User: The target is Spatzle alternatively spliced isoform 11.27, putative, from Ixodoidea.

Target sequence: MRLRGSAFRSYFQDVDREELLTDDLPPAASPSEQRVRVPFGGDVAEAQVCDVRVEVRYPRFGLDKDGAMKLIVNDGGEYRQPVRIEVCRNEGGTCDRIHDMLPAGHSTRCATKYVNRVLVALSTEDNRVEPMPTRFSFPAACVCFVRTYYYPGKL

Starting minibinder: NPEYYDEAPEGQNFLGNAEGIYYLLKDLIEALKGKDILKEPLTEEEKKEFLRLAEKRGFPPEEAEKAYEFFEKYFFKQ

Predicted structure:
């Protein structure tokens, strides 16, 4: 399997970069408020309205856009393709703070948003096995949505 | 709803051996020439060939059985 000096080399993580990926992970601890220094000399409190779990994963198989199962190249050694994912901790739950501020007829929900990532996977099409760049969908953010209900009887 | 899988299902560590899997599938396709392993169910004799080829590629017999079950579930036609 020719992965090393080919067009595939850029897909695989070097060993030394693994620490940089983990440096970006938030603590496993809860969401909550952070104190952030701003340009005008004050501290402010900032908080996400949807709690997120952030992880680095090494996916070994998944479904492509056509629903076909593919084996993703992740061998724990020389050929590693990490994916940083973000998943709602409370999928479908209300958005913190905002939910109680909205007028009647509105609600909020936190939902995981997915994006595509290209990874090298084993294609088994045409009764052959070849490494091939393949598109997979991964959770990438937890986003707050505001729902507005329109009730005909109230208009 | 897109799906992803980050670890092998329980007891299927063979998925971490991508090179071994590549050669196993390549050997299987060659051994079963004239059969599309994604469109036709494997016979009992073809299962034995899968297990033999897996052992030849260095998979322990226990892992070879689990590999067959995984491929039967997700890749081979039922």
């Amino acid at each position: 399997m020719r992965l090393r000096g080919s067009a595939f080399r850029s897909y695989f993580q070097d060993v030394d970069r693994e620490e940089l990926l983990t440096d970006d992970l938030p603590p496993a601890a809860s969401p909550s408020e952070q104190r952030v220094r701003v340009p005008f000399g004050g501290d402010v409190a900032e908080a996400q309205v949807c709690d997120v779990r952030v992880e680095v994963r090494y996916p070994r198989f998944g479904l492509d856009k056509d629903g076909a199962m593919k084996l993703i190249v992740n061998d724990g050694g020389e050929y590693r393709q990490p994916v940083r994912i973000e998943v709602c901790r409370n999928e479908g739950g209300t958005c913190d703070r905002i939910h109680d501020m909205l007028p009647a007829g509105h609600s909020t929900r936190c939902a995981t948003k997915y994006v595509n990532r290209v990874l090298v996977a084993l294609s088994t099409e045409d009764n052959r096995v070849e490494p091939m760049p393949t598109r997979f969908s991964f959770p990438a953010a937890c986003v707050c949505f505001v729902r507005t209900y329109y009730y005909p009887g109230k208009l | 709803n897109p799906e992803y899988y980050d670890e092998a299902p329980e007891g299927q560590n063979f998925l971490g051996n991508a090179e071994g899997i590549y050669y196993l599938l390549k050997d299987l396709i060659e051994a079963l020439k004239g059969k599309d392993i994604l469109k036709e169910p494997l016979t009992e004799e073809e299962k034995k060939e899968f297990l033999r080829l897996a052992e030849k590629r260095g998979f322990p017999p226990e892992e070879a059985e689990k590999a067959y079950e995984f491929f039967e579930k997700y890749f081979f036609k039922q």

Expert: Nothing here is measured: all structures and effects on binding are computed predictions.

User: What does I37L do? The binder's loop residue Ile37 just grazes target Asn127.

Expert: The variant is a poorer predicted binder, and its position on the target is uncertain. So faint a contact doesn't explain the drop.

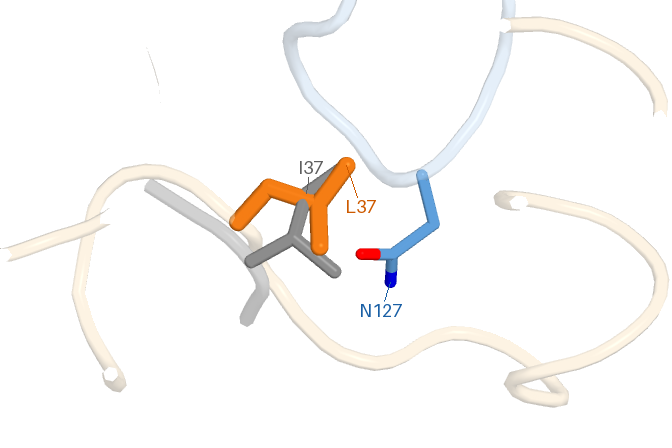
I37L near target Asn127, with the old side chain gray, the new one orange and the target blue. Throughout, dashed lines are the polar contacts of just the one model drawn; the text goes by what most predictions agree on, which may be fewer bonds.

User: And L15E? Leu15, in a binder loop, rests against target Arg60 and Phe61.

Expert: Predicted affinity is lower, with no reliable placement. Glutamate could pair with arginine, but probably replaces leucine poorly beside an aromatic ring.

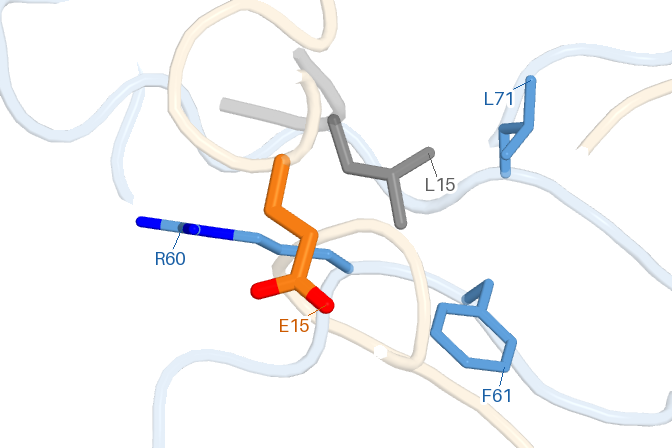
L15E overlaid on the earlier pose, with target Arg60, Phe61 and Leu71.

User: What about I21F/Y74L? Ile21, in the binder's first helix, brushes target Leu71 and Leu122, while Tyr74, in its third, lies against target Met69.

Expert: The pair is predicted to be damaging, and leaves the complex ill-defined. Phenylalanine might crowd its neighbours, or leucine might cover Met69 less well.

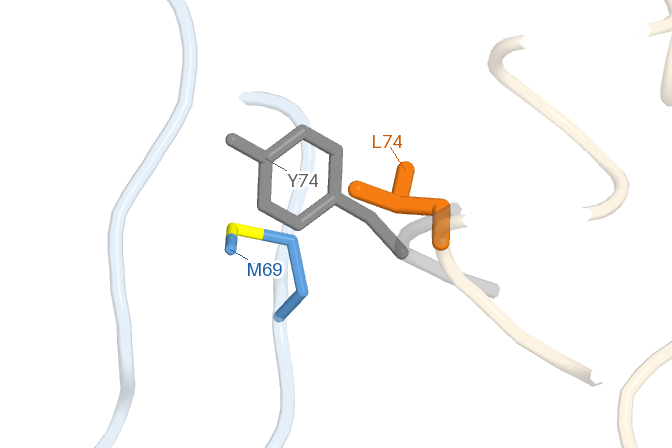
Y74L overlaid on the earlier pose, with target Met69.

User: How does I29E/L38R fare? Ile29, in the first helix, meets target Asn127 and Arg128, and the loop residue Leu38 meets target Thr124.

Expert: It is a poorer predicted binder, with no dependable pose. Both swaps put charge where nonpolar side chains touched a target loop, so either could be responsible.

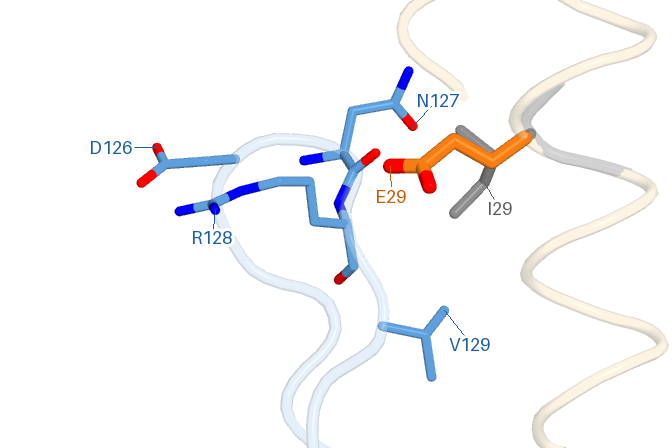
I29E overlaid on the earlier pose, with target Asp126 to Val129.

User: What happens with F75L? Phe75, in the third helix, contacts target Met69, Lys70 and Leu71.

Expert: Predicted affinity is essentially unchanged, though the pose is doubtful. Leucine may supply enough hydrophobic surface here. The starting sequence remains the working design.

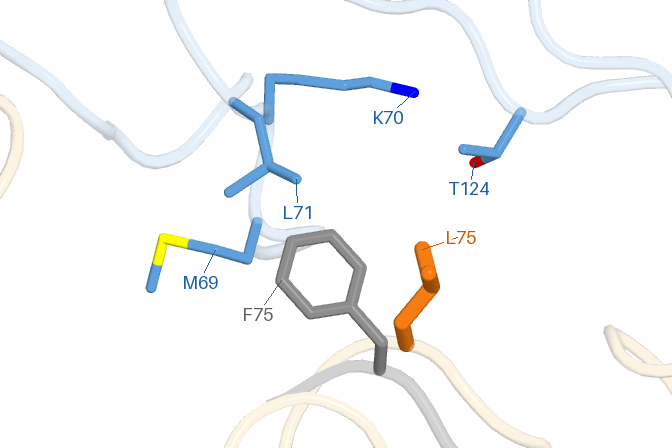
F75L with target Met69, Lys70, Leu71 and Thr124.

User: And I29R/F75L, adding a swap at the isoleucine beside target Asn127 and Arg128?

Expert: This combination is predicted to be damaging, and cannot be placed with certainty. Since F75L alone is neutral, suspicion falls on Arg29. Both variants with a charge here lose ground, suggesting a nonpolar preference.

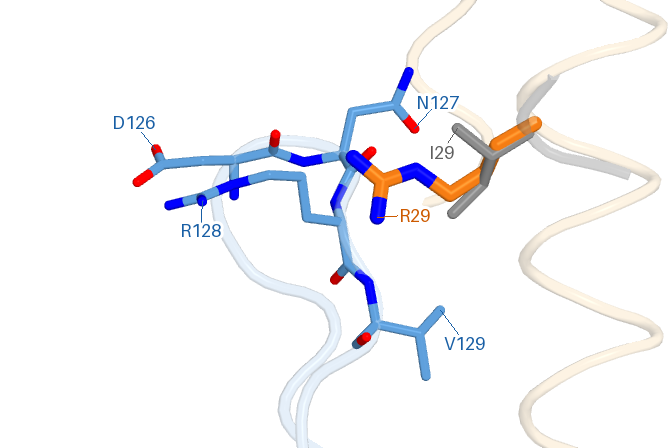
I29R overlaid on the earlier pose, with target Asp126 to Val129.

User: What about A18P? Ala18, in the first helix, touches target Val73.

Expert: Predicted affinity is much higher, and this becomes the working design. Pro18 keeps Val73 and also reaches target Asn74 and Asp75, while binder Tyr5 loses contact with target Gly62. The ring likely fits that target loop more fully, and may steady the start of the helix, where proline is well accommodated.

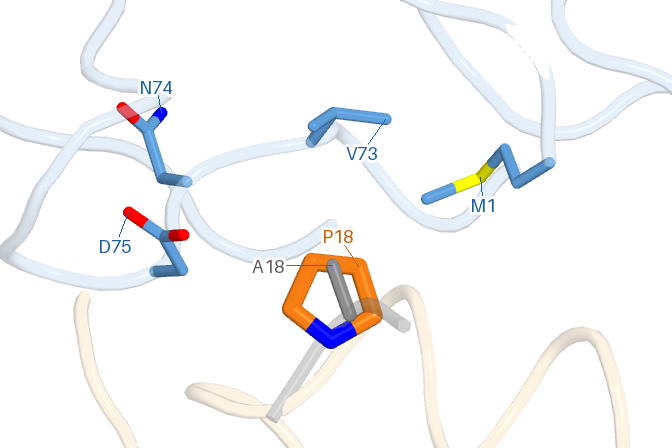
A18P with target Met1, Val73, Asn74 and Asp75.

User: What does F75H do? In the working design, Phe75 leans on target Met69.

Expert: It gives a far poorer predicted binder, with no trustworthy pose. Leucine's earlier neutrality suggests that hydrophobicity matters more here than having a ring, and histidine is considerably more polar.

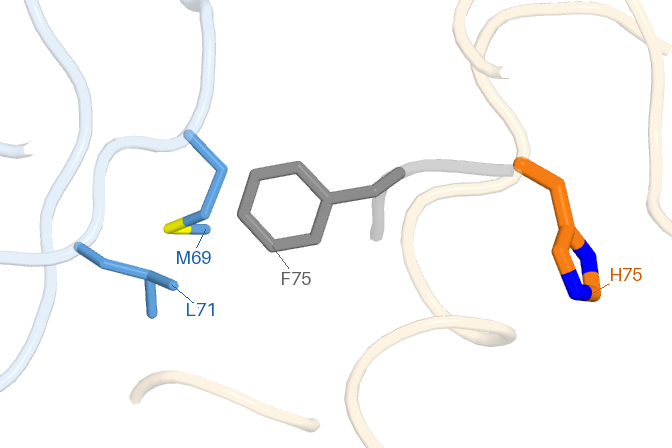
F75H overlaid on the earlier pose, with target Met69 and Leu71.

User: And D6V/P18N? The binder's loop residue Asp6 forms a salt bridge with target Arg57, and Pro18 meets target Val73 through Asp75.

Expert: Predicted affinity is far lower, and the arrangement is unresolved. Losing the helpful proline is a plausible cause, but the effect of Val6 cannot be separated from it.

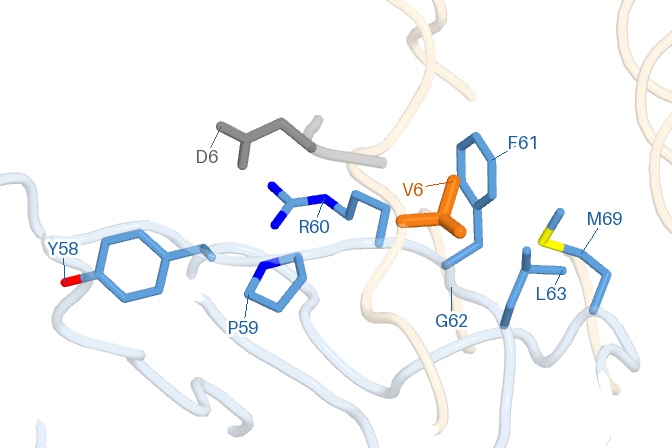
D6V overlaid on the earlier pose, with target Tyr58 to Leu63 and Met69.

User: How about Y4E/Y22K? Tyr4, on the binder's strand, contacts target Pro59, Phe138 and Pro139. Tyr22, in the first helix, contacts target Met1, Leu122 and Val129.

Expert: The swaps are predicted to be very damaging, and no convincing complex emerges. Each trades an aromatic ring for a charge at a hydrophobic patch, probably a poor match.

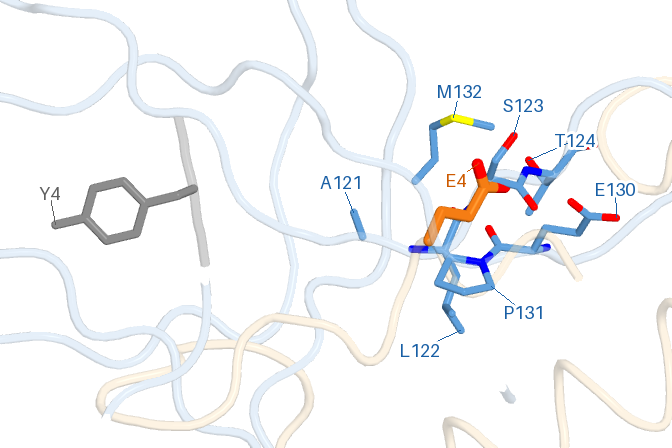
Y4E overlaid on the earlier pose, with target Ala121 to Thr124 and Glu130 to Met132.

User: What of Y4F/L25A? That changes the same Tyr4, plus Leu25, which sits against target Val129 from the first helix.

Expert: The result is a much poorer predicted binder, with uncertain placement. Phenylalanine keeps the ring, so shortening Leu25 seems the likelier cause, although tyrosine's hydroxyl could matter too.

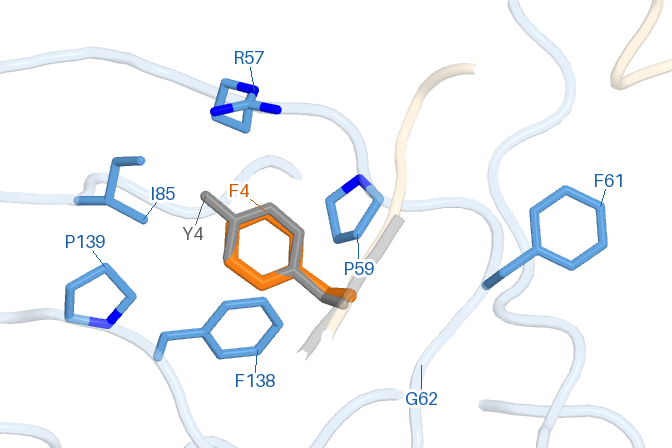
Y4F with target Arg57, Pro59, Phe61, Ile85, Phe138 and Pro139.

User: And Y4L/L25T, at those same two positions?

Expert: Predicted affinity is again far lower, without a settled pose. Leucine lacks the ring, while threonine is smaller, more polar and less suited to a helix than Leu25. Either could contribute.

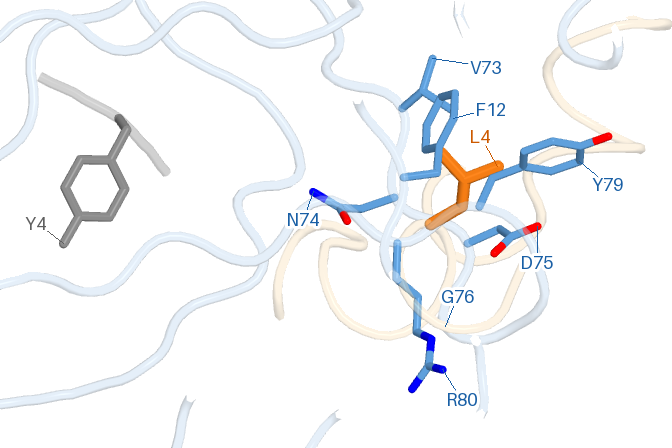
Y4L overlaid on the earlier pose, with target Phe12, Val73 to Gly76, Tyr79 and Arg80.

User: What about E3V/D6S? Glu3, on the binder's strand, makes a backbone hydrogen bond with target Leu63, and Asp6 has its salt bridge to target Arg57.

Expert: This is a better predicted binder and becomes the working design. Val3 touches target Tyr114, while Ser6 contacts target Phe61 and forms a backbone hydrogen bond with target Arg60, replacing one from binder Tyr5. Binder Tyr4 leaves target Phe138 and Pro139 for Leu63, and binder Tyr5 and Glu7 now touch Arg57. The strand seems to reseat, perhaps helped by valine's preference for strands. Neither swap earns the credit alone, but Asp6's salt bridge appears dispensable.

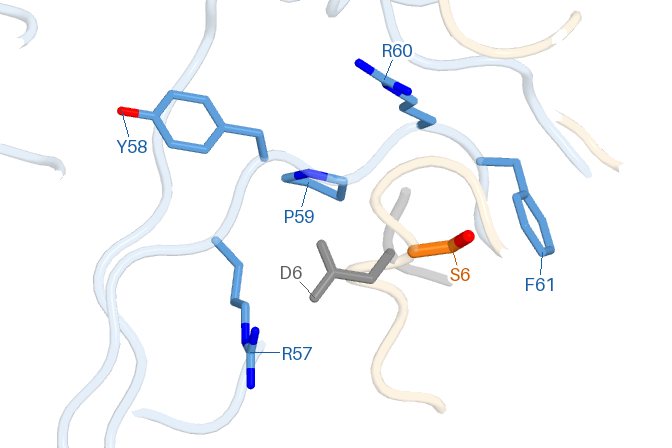
D6S with target Arg57 to Phe61.

User: What does E19L do? Glu19, in the first helix, lies beside target Met1.

Expert: It is predicted to be tolerated, with no clear gain, so Glu19 stays. Leucine touches the same methionine, suggesting that charge matters little here. Elsewhere, binder Val3 picks up target Leu63 and Asp64, and binder Ala8 loses target Arg60.

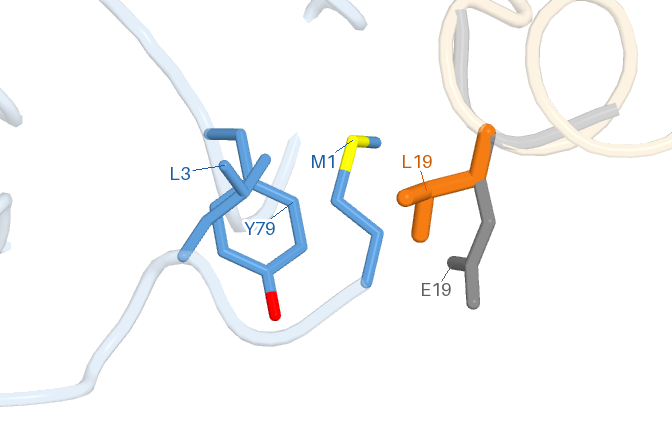
E19L with target Met1, Leu3 and Tyr79.

User: And L15I/L25A? Leu15 still meets target Arg60 and Phe61, and Leu25 meets target Val129.

Expert: Predicted affinity is much lower, and the binding geometry is unclear. L25A now appears in two heavy losses, which hints that its bulk matters, though isoleucine may also fit poorly at position 15.

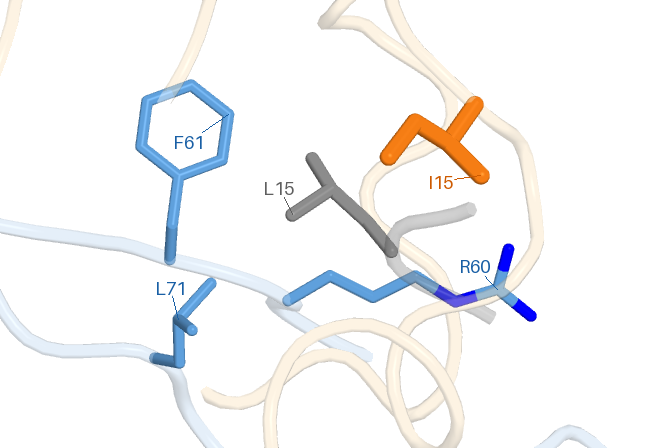
L15I overlaid on the earlier pose, with target Arg60, Phe61 and Leu71.

User: How does G16F/L25I fare? Gly16, in a binder loop, only skims target Arg60, Asn74 and Asp75, and Leu25 rests on target Val129.

Expert: It is a far poorer predicted binder, with no firm placement. A large hydrophobic ring may not suit that polar spot, or isoleucine's different branching may disturb the helix and its contact.

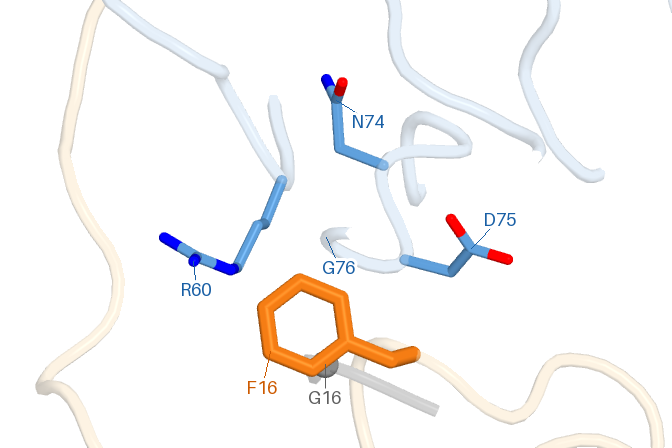
G16F with target Arg60, Asn74, Asp75 and Gly76.

User: What about S6R/G16D? Ser6 touches target Phe61 and bonds to the backbone of target Arg60, while Gly16 lies near Arg60, Asn74 and Asp75.

Expert: The pair is predicted to be advantageous and is carried forward. Asp16 forms a salt bridge with Arg60. Arg6 makes a backbone hydrogen bond with Phe61 and lies along both that residue and target Leu63. Binder Asn1 gains target Lys65, and binder Pro2 gains target Asn116 and Arg135, although some strand contacts are lost, including binder Glu7's hydrogen bond to target Tyr58. Charge pairing and arginine's long side chain may both help, but their shares are unknown.

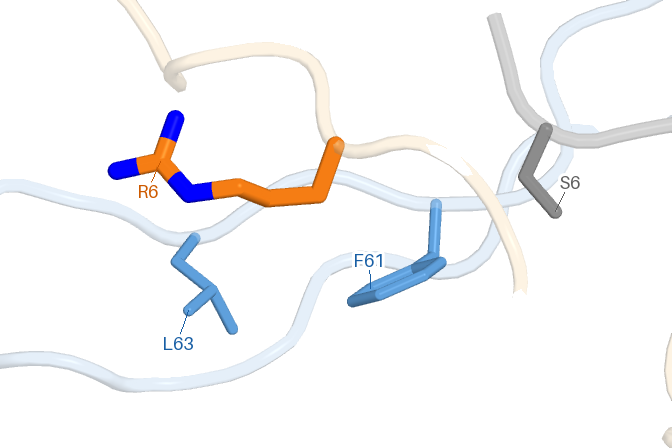
S6R with target Phe61 and Leu63, the old binder overlaid on the new pose.

User: Which design is best overall?

Expert: The one carrying E3V/D6R/G16D/A18P. It is a far better predicted binder than the start, and its interface is modelled with confidence.

Final sequence: NPVYYREAPEGQNFLDNPEGIYYLLKDLIEALKGKDILKEPLTEEEKKEFLRLAEKRGFPPEEAEKAYEFFEKYFFKQ

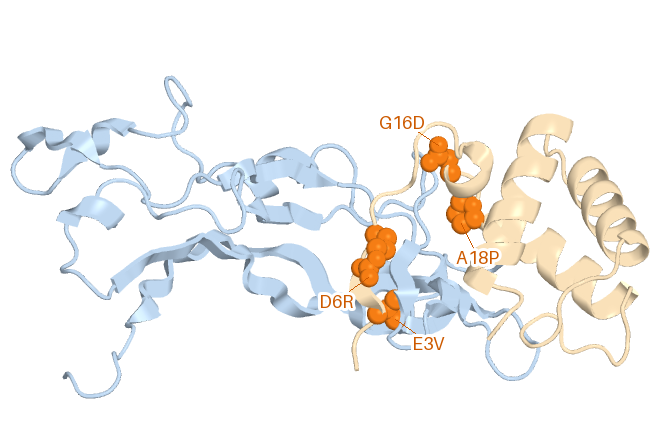
The final complex, with the target pale blue, the binder pale orange and side chains that differ from the start as orange spheres.

User: What does this target want from a binder?

Expert: The predictions favor a short binder strand, Val3 to Tyr5 with the adjoining Arg6, whose backbone bonds to target Phe61, Leu63, Arg135 and Ser137. Binder Glu7 and Asp16 supply acidic partners for target Arg57 and Arg60. Proline at binder position 18, against target Val73 to Asp75, is the only gain traced to a single swap.

They also favor hydrophobic binder side chains: Leu15 by target Arg60, Tyr22 and Leu25 on target Val129, Ile29 and Leu38 along the target loop from Thr124 to Arg128, and Tyr74 and Phe75 around target Leu63 and Met69. Position 75 seems to accept leucine, and position 19 takes either glutamate or leucine.

Avoid glutamate at binder position 15, histidine at 75, leucine at 37 and probably charge at 29. Replacing Tyr4, Tyr22 or Leu25, or putting a bulky ring at 16, also looks risky, though that evidence comes only from paired swaps with uncertain poses.